# Fitting a nanobody to the helices of a DUF4224 protein

The target was a DUF4224 domain-containing protein from unclassified Betaproteobacteria, possibly just one domain of it. Its site was a helical surface mixing small, nonpolar and charged side chains.

Target sequence: MPSHRWRSISEEQLARMVAQGGYMGAGSALQRARILKKGGHHPAVFHNRLDGFMVLDEDDPAQKKRVVELRRGPKPPSRR

Starting nanobody: QVQLQESGGGLVQAGGSLRLSCAASGSTSNIFLMGWYRQAPGKQRELVAAIVEGGPMVYANSVKGRFTISRDNAANTVYLQMNSLKPEDTAVYYCNVKRWLNDYSEADYWGQGTQVTVSS

Co-folded model of the target and the binder:
Amino acid sequence: MPSHRWRSISEEQLARMVAQGGYMGAGSALQRARILKKGGHHPAVFHNRLDGFMVLDEDDPAQKKRVVELRRGPKPPSRR
Amino acid sequence: QVQLQESGGGLVQAGGSLRLSCAASGSTSNIFLMGWYRQAPGKQRELVAAIVEGGPMVYANSVKGRFTISRDNAANTVYLQMNSLKPEDTAVYYCNVKRWLNDYSEADYWGQGTQVTVSS
């Protein structure tokens, strides 16, 4: 089912992408990550060239589950 | 709309210093990035340094340790302190401001540019 690979990116890389331009949604991702940090949370930022940016809250259990899955990468095929 | 007023450029000998200033006025709410870019003749414009609201400062590798970006939030002004200048730093320097328009869009504003010339 996964068709794209999401890549984890650092806060510095995201800021650089915003400053350089040409990355749709980088500014919005930066804003979401900044809001989480100001609230004392730990954002995880992912980038996919086709789908843009995803910002997840590592302190939210449902979102943390997705962070763990994205960091593992695509799963091998399994029994259905 | 945002208006940008740049100052501080000029001619300086290698090893010298300059301080660029850029004041933003007008619709300055929700500014999230203020930065400096430069363009030398025959080259593409490149990022020099940027300061992100509540986030990291970003520098081009070629200026790290020599240039310092800073911001006066009350005056909506960004500064670029340029020390140990080299002839390679000769360029037109542009101020850039980015602000949110809403959750899904942003506006990008550019200054007219200020010439920095570093003689050997």

Nothing was measured in the lab; structures and outcomes alike were computed. Numbering is sequential along each chain, not an antibody scheme. All mutations were in the nanobody, each candidate being built on and compared with the best design so far, the template.

## Candidate 1

Three CDR3 mutations came together: Lys98 to Val, Trp100 to Leu and Glu106 to Thr. Lys98 had rested on target Val18 and Trp100 on Gly27 and Gln31, while Glu106 grazed Gly27. The predicted change in binding was a decrease. No reliable pose emerged, leaving the responsible mutation unknown.

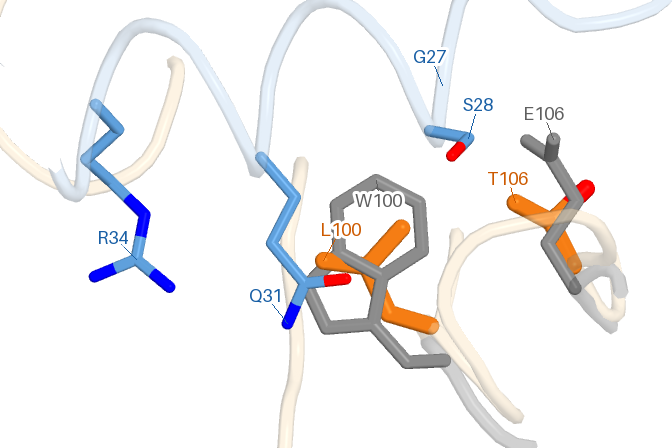
Trp100 to Leu and Glu106 to Thr on the template's pose near target Gly27 and Gln31, with old side chains gray, new ones orange and target residues blue. Each close-up shows one of several predicted models, with close polar atoms joined by dashes; some don't hold up in repeat predictions, and the text doesn't count them.

## Candidate 2

This combined Pro56 to Asp, Tyr59 to Trp and Asp103 to Pro. Pro56 had lain against target Glu11, Glu12 and Ala15, Tyr59's backbone hydrogen-bonded to Arg16, and Asp103 brushed Ser28. Modelling indicated severely impaired binding. The pose was uncertain; an aspartate beside two glutamates might be repelled, but that mutation was not isolated.

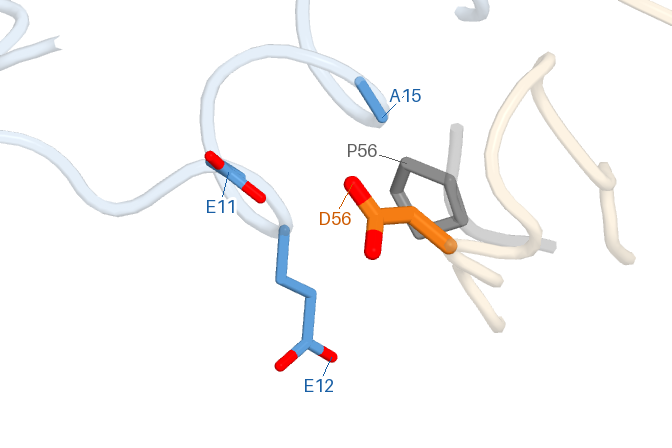
Pro56 to Asp beside target Glu11, Glu12 and Ala15.

## Candidate 3

The mutations were Leu33 to Arg, Val58 to Leu and Tyr59 to Arg. Leu33 had covered target Ala19, Val58 met Ala15 and Arg16, and Tyr59's backbone bonded to Arg16. The combination was predicted to strongly disfavor complex formation. No dependable pose remained. Crowding around the alanines or added positive charge near Arg16 could have contributed.

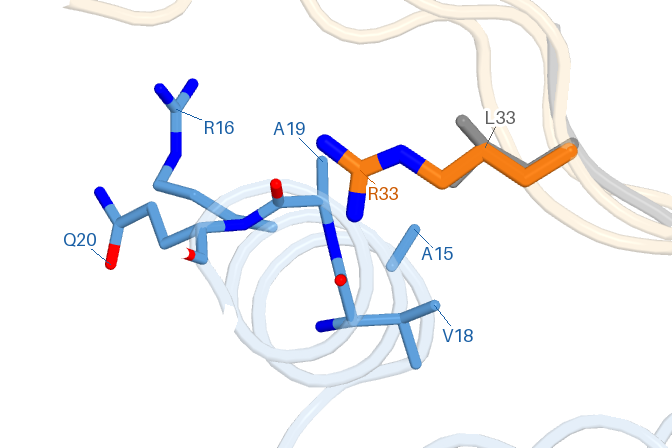
Leu33 to Arg on the template's pose, near target Val18 and Ala19.

## Candidate 4

CDR3 received Trp100 to Tyr, Asp103 to Pro and Glu106 to Asp, at positions touching target Gly27, Ser28 and Gln31. The variant was expected to bind about as strongly as the template, which stayed. Tyr100 kept Gln31 but lost Gly27, and new backbone hydrogen bonds linked Pro103 to target Ser28 and nanobody Glu53 to Arg34. Pro103's tolerance here shifted suspicion in candidate 2 toward positions 56 and 59.

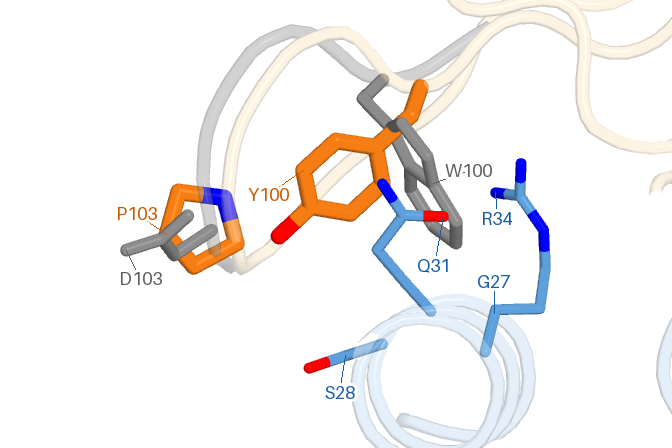
Trp100 to Tyr and Asp103 to Pro near target Ser28 and Gln31.

## Candidate 5

Leu33 to Gly removed the CDR1 side chain covering target Ala19. Predicted binding showed essentially no change. Gly33 made no steady contact, but nanobody Val52 traded target Leu30 for Val18 and Ala19, and Leu47 reached Gln20. Neighbors apparently compensated, and the template kept its leucine.

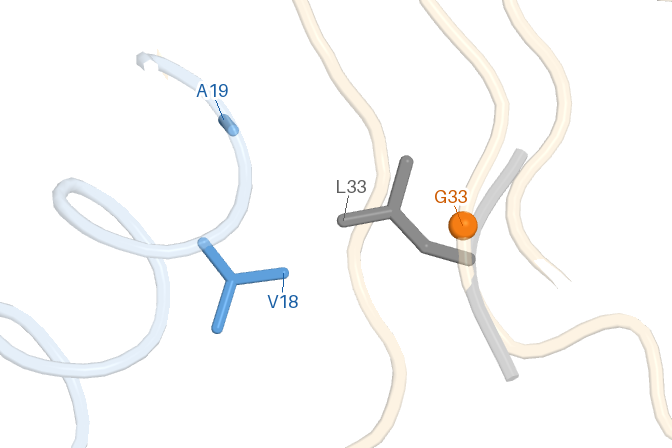
Leu33 to Gly beside target Val18 and Ala19.

## Candidate 6

Val52 to Gln altered a CDR2 residue nestled against target Ala15 and Leu30. The model pointed to greatly impaired binding and gave no convincing pose. A longer, polar side chain probably fitted poorly against this nonpolar patch.

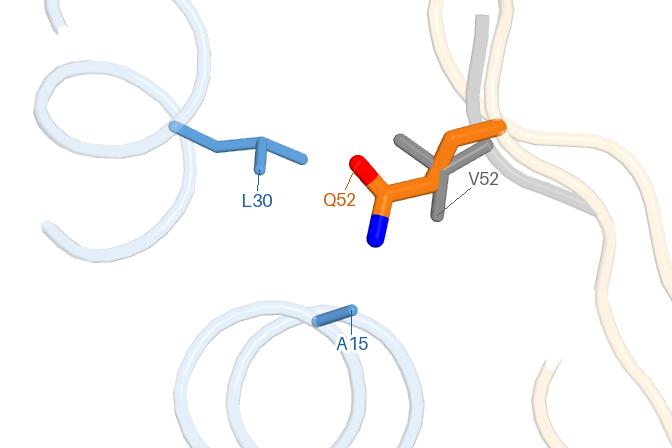
Val52 to Gln on the template's pose, beside target Ala15 and Leu30.

## Candidate 7

Glu106 to Tyr replaced an acid that only skimmed target Gly27. Complex formation seemed unaffected in the prediction, so the template stood. Tyr106 lightly touched Val18 and Gly27, and nanobody Trp100 gained a hydrogen bond to Gln31. Position 106 was probably too peripheral to matter much.

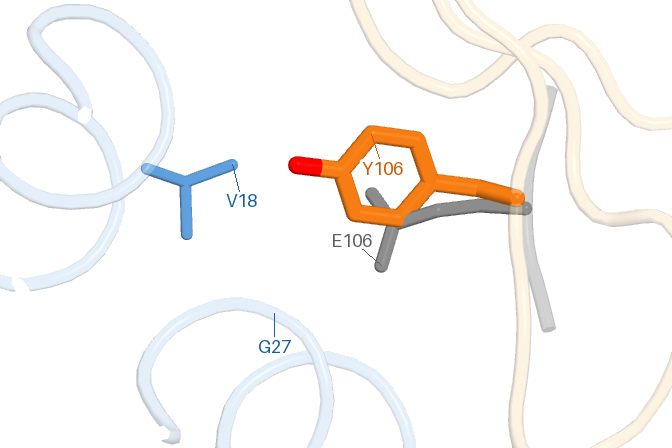
Glu106 to Tyr near target Val18 and Gly27, with the template laid onto the new pose.

## Candidate 8

Phe32 to Trp enlarged the CDR1 ring resting on target Leu30. This variant was predicted to bind less strongly than the template. Its pose was unreliable, but the bulkier indole may not have fitted the available space.

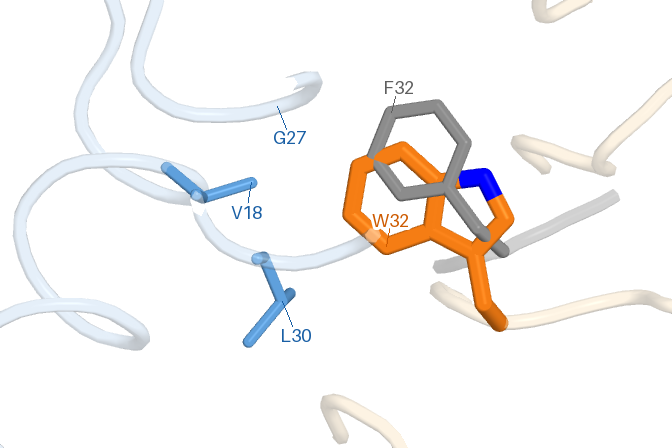
Phe32 to Trp near target Val18, Gly27 and Leu30.

## Candidate 9

Pro56 to Ala accompanied Trp100 to Met. The proline had contacted target Glu11, Glu12 and Ala15, the tryptophan Gly27 and Gln31. Computed binding showed no real change, and neither was kept. Ala56 lost steady contact while Met100 held Gln31, suggesting that neither original ring was essential.

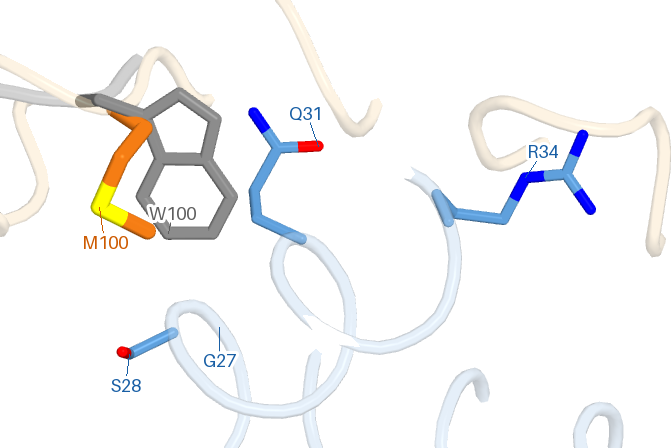
Trp100 to Met near target Gly27 and Gln31.

## Candidate 10

Val52 to Thr, against target Ala15 and Leu30, came with Asp103 to Glu, at the fringe by Ser28. Modelling indicated unaltered binding, and the template remained. Thr52 retained Ala15 but lost Leu30; Glu103 still grazed Ser28. Threonine shares valine's compact, branched shape, so size may have mattered more than polarity in candidate 6.

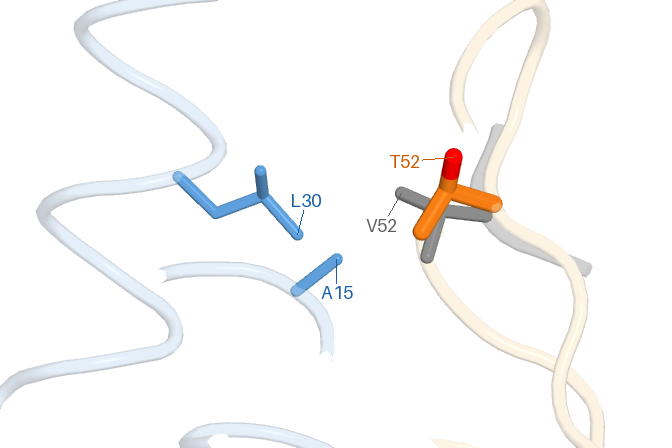
Val52 to Thr beside target Ala15 and Leu30.

## Candidate 11

CDR3 took Trp100 to Phe, Asn102 to His and Glu106 to Asp. Trp100 had lain on target Gly27 and Gln31, Asn102 had no steady partner, and Glu106 brushed Gly27. Together they were predicted to favor complex formation, and this became the template. The contacts were essentially the same, so they neither explained the gain nor singled out a mutation.

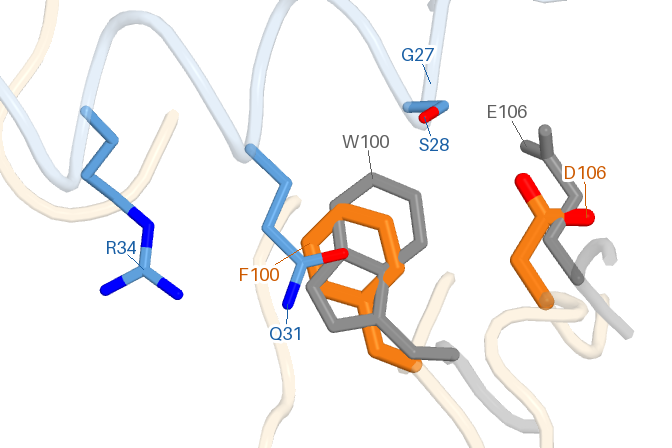
Trp100 to Phe and Glu106 to Asp near target Gly27 and Gln31.

## Candidate 12

Met57 to Thr in CDR2 and Asp108 to Ser in CDR3 changed residues without steady target contacts. The variant was expected to bind more strongly than the template, and replaced it. Neither new residue engaged the target, while nanobody Pro56 lost Ala15 and Phe100 lost Gly27. Any benefit was presumably indirect, perhaps through loop shape.

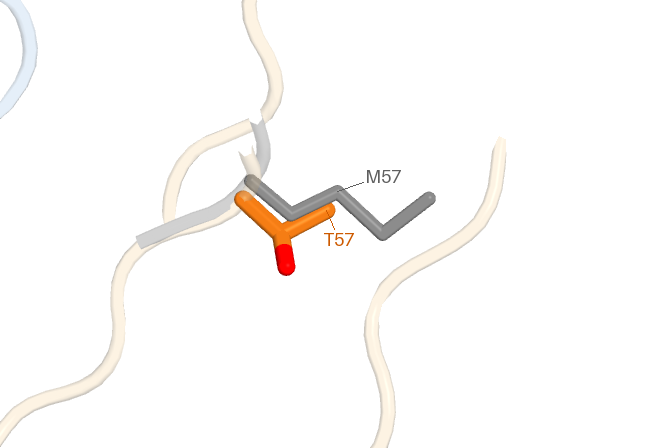
Met57 to Thr, with no target residue close enough to draw.

## Candidate 13

Leu101 to Tyr changed another CDR3 residue lacking a steady partner. The predicted change in binding was negligible, and it was not retained. Tyr101 just reached target Gln31 and nanobody Leu47 picked up Gln20, apparently too little to count.

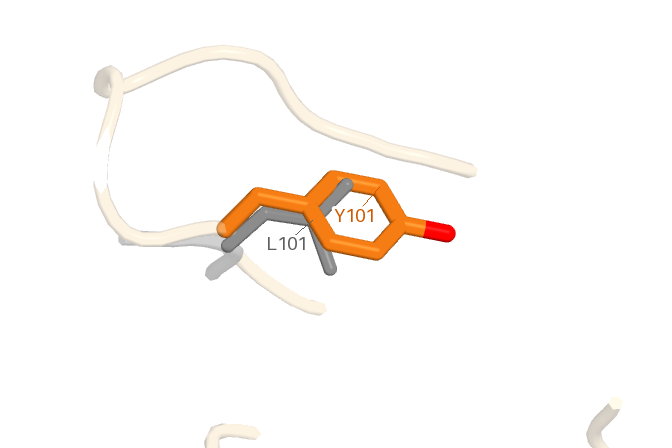
Leu101 to Tyr, with no target residue close enough to draw.

## Candidate 14

Tyr104 to Phe removed the hydroxyl from a CDR3 ring skimming target Ser28 and Gln31. The model left binding about the same, and tyrosine stayed. Phe104 settled against Gln31, suggesting that the hydroxyl contributed little.

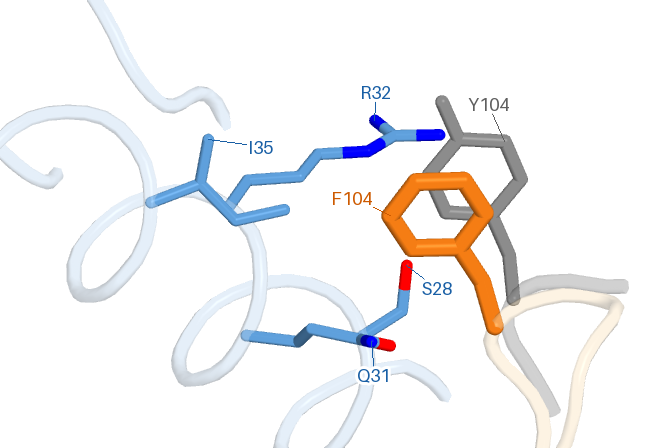
Tyr104 to Phe near target Ser28, Gln31, Arg32 and Ile35.

## Candidate 15

Val58 to Gln was paired with Tyr59 to Gln. Val58 had nestled against target Glu12, Ala15 and Arg16, and Tyr59's backbone bonded to Arg16. The pair was predicted to strongly disfavor complex formation, with no trustworthy pose. As in candidate 3, lengthening residue 58 or replacing Tyr59 may have disturbed this strand's fit against the helix.

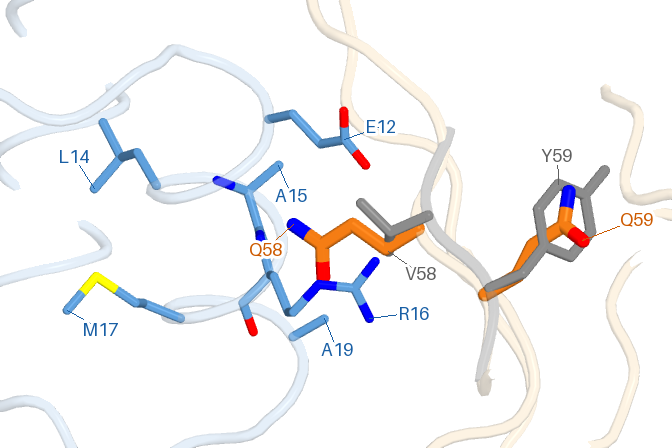
Val58 to Gln and Tyr59 to Gln on the template's pose, near target Glu12, Ala15 and Arg16.

## Candidate 16

Ala50 to Asn enlarged a CDR2 residue in light contact with target Ala19. The variant was predicted to bind far less strongly than the template. Asn50 pressed on Ala19 and hydrogen-bonded to its backbone, but the pose shifted: framework Tyr37 lost its own bond and packing there, and Phe32 left target Leu30. The new bond seemingly came at the cost of a better arrangement.

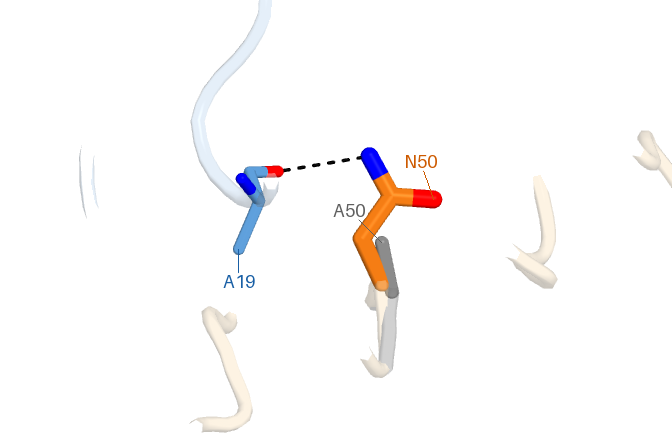
Ala50 to Asn beside target Ala19, with the template laid onto the new pose.

## Candidate 17

Phe32 to Val came with Gly55 to Lys. Phe32 had covered target Val18 and Leu30, while Gly55 grazed Glu11. Computed binding showed a large decrease, and the pose was uncertain. Valine may have left the nonpolar patch uncovered, or lysine may have sat badly near target Arg34 and Lys37.

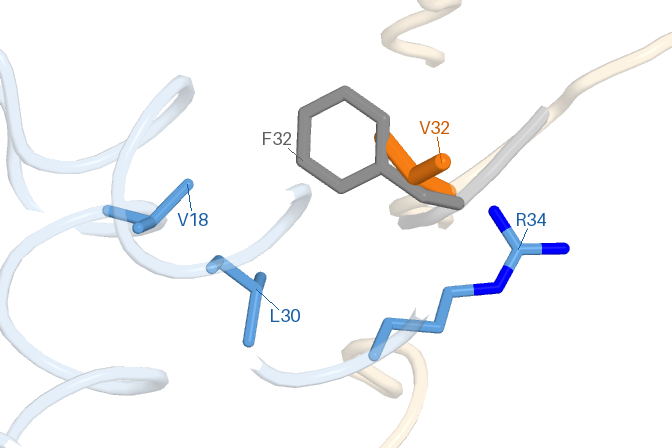
Phe32 to Val on the template's pose, near target Val18, Leu30 and Arg34.

## Candidate 18

The mutations were Leu33 to Tyr, on target Val18 and Ala19, and Phe100 to Met, on Gln31. Modelling indicated markedly impaired binding. Both positions kept their partners and Met100 added Ser28, but nanobody Val52 lost Ala15. Met100 had been tolerated on an earlier template, making Tyr33's bulk the likelier, though unproven, cause.

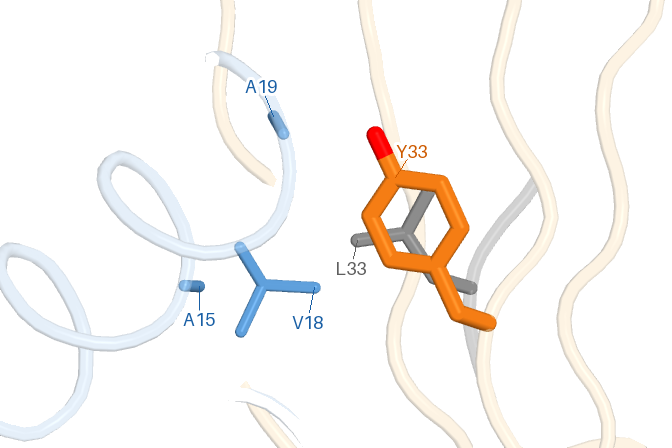
Leu33 to Tyr near target Ala15, Val18 and Ala19.

## Candidate 19

Gly55 to Phe added a ring where CDR2 had only brushed target Glu11. It was predicted to strongly favor complex formation, and was kept. Phe55 lay against Glu11, Leu30, Ala33 and Arg34, while nanobody Phe100 gained Leu30 and Tyr104 settled on Gln31. The ring probably filled vacant space between the helical stretches, burying nonpolar surface that glycine could not reach.

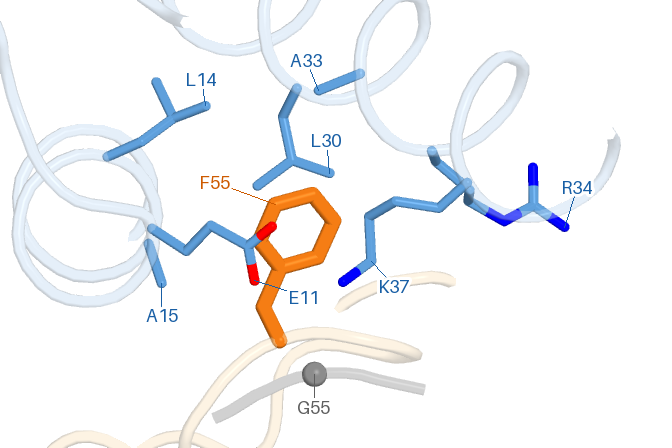
Gly55 to Phe among target Glu11, Leu30, Ala33, Arg34 and Lys37.

## The resulting design

Candidate 19 was the best overall, with a confidently modelled interface and far better predicted binding than the start. It carried Gly55 to Phe, Met57 to Thr, Trp100 to Phe, Asn102 to His, Glu106 to Asp and Asp108 to Ser.

Final sequence: QVQLQESGGGLVQAGGSLRLSCAASGSTSNIFLMGWYRQAPGKQRELVAAIVEGFPTVYANSVKGRFTISRDNAANTVYLQMNSLKPEDTAVYYCNVKRFLHDYSDASYWGQGTQVTVSS

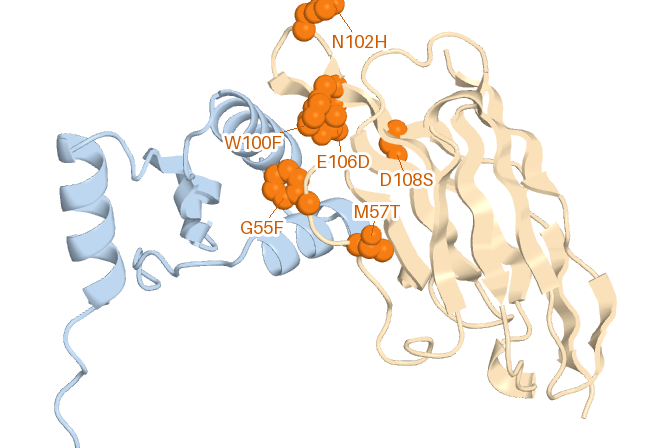
The final complex, with the target pale blue, the nanobody pale orange and side chains differing from the start as orange spheres.

## What the target wants

The predictions favored nonpolar cover for target Leu30, supplied by nanobody Phe32, Val52, Phe55 and Phe100. Phe55 gave the only gain traceable to a single mutation. Position 100 accepted several large side chains against Gln31, and Tyr104 extended the interface to Arg32 and Ile35.

Around target Ala15 and Ala19, they favored a close fit: small Ala50, compact branched residues at 52 and 58, and modest bulk at 33. Polar contacts framed this core, with nanobody Tyr37 bonded to Ala19's backbone, the backbones of Tyr59 and Gly54 bonded to Arg16 and Lys37 respectively, and Glu53 salt-bridged to Arg34.

The predictions argued against tryptophan at 32, asparagine at 50 and glutamine at 52. Less certainly, since these came in combinations, they disfavored an acid at 56, large residues at 33 and replacing Val58 or Tyr59. Filling empty space was favored over crowding surfaces that already fitted.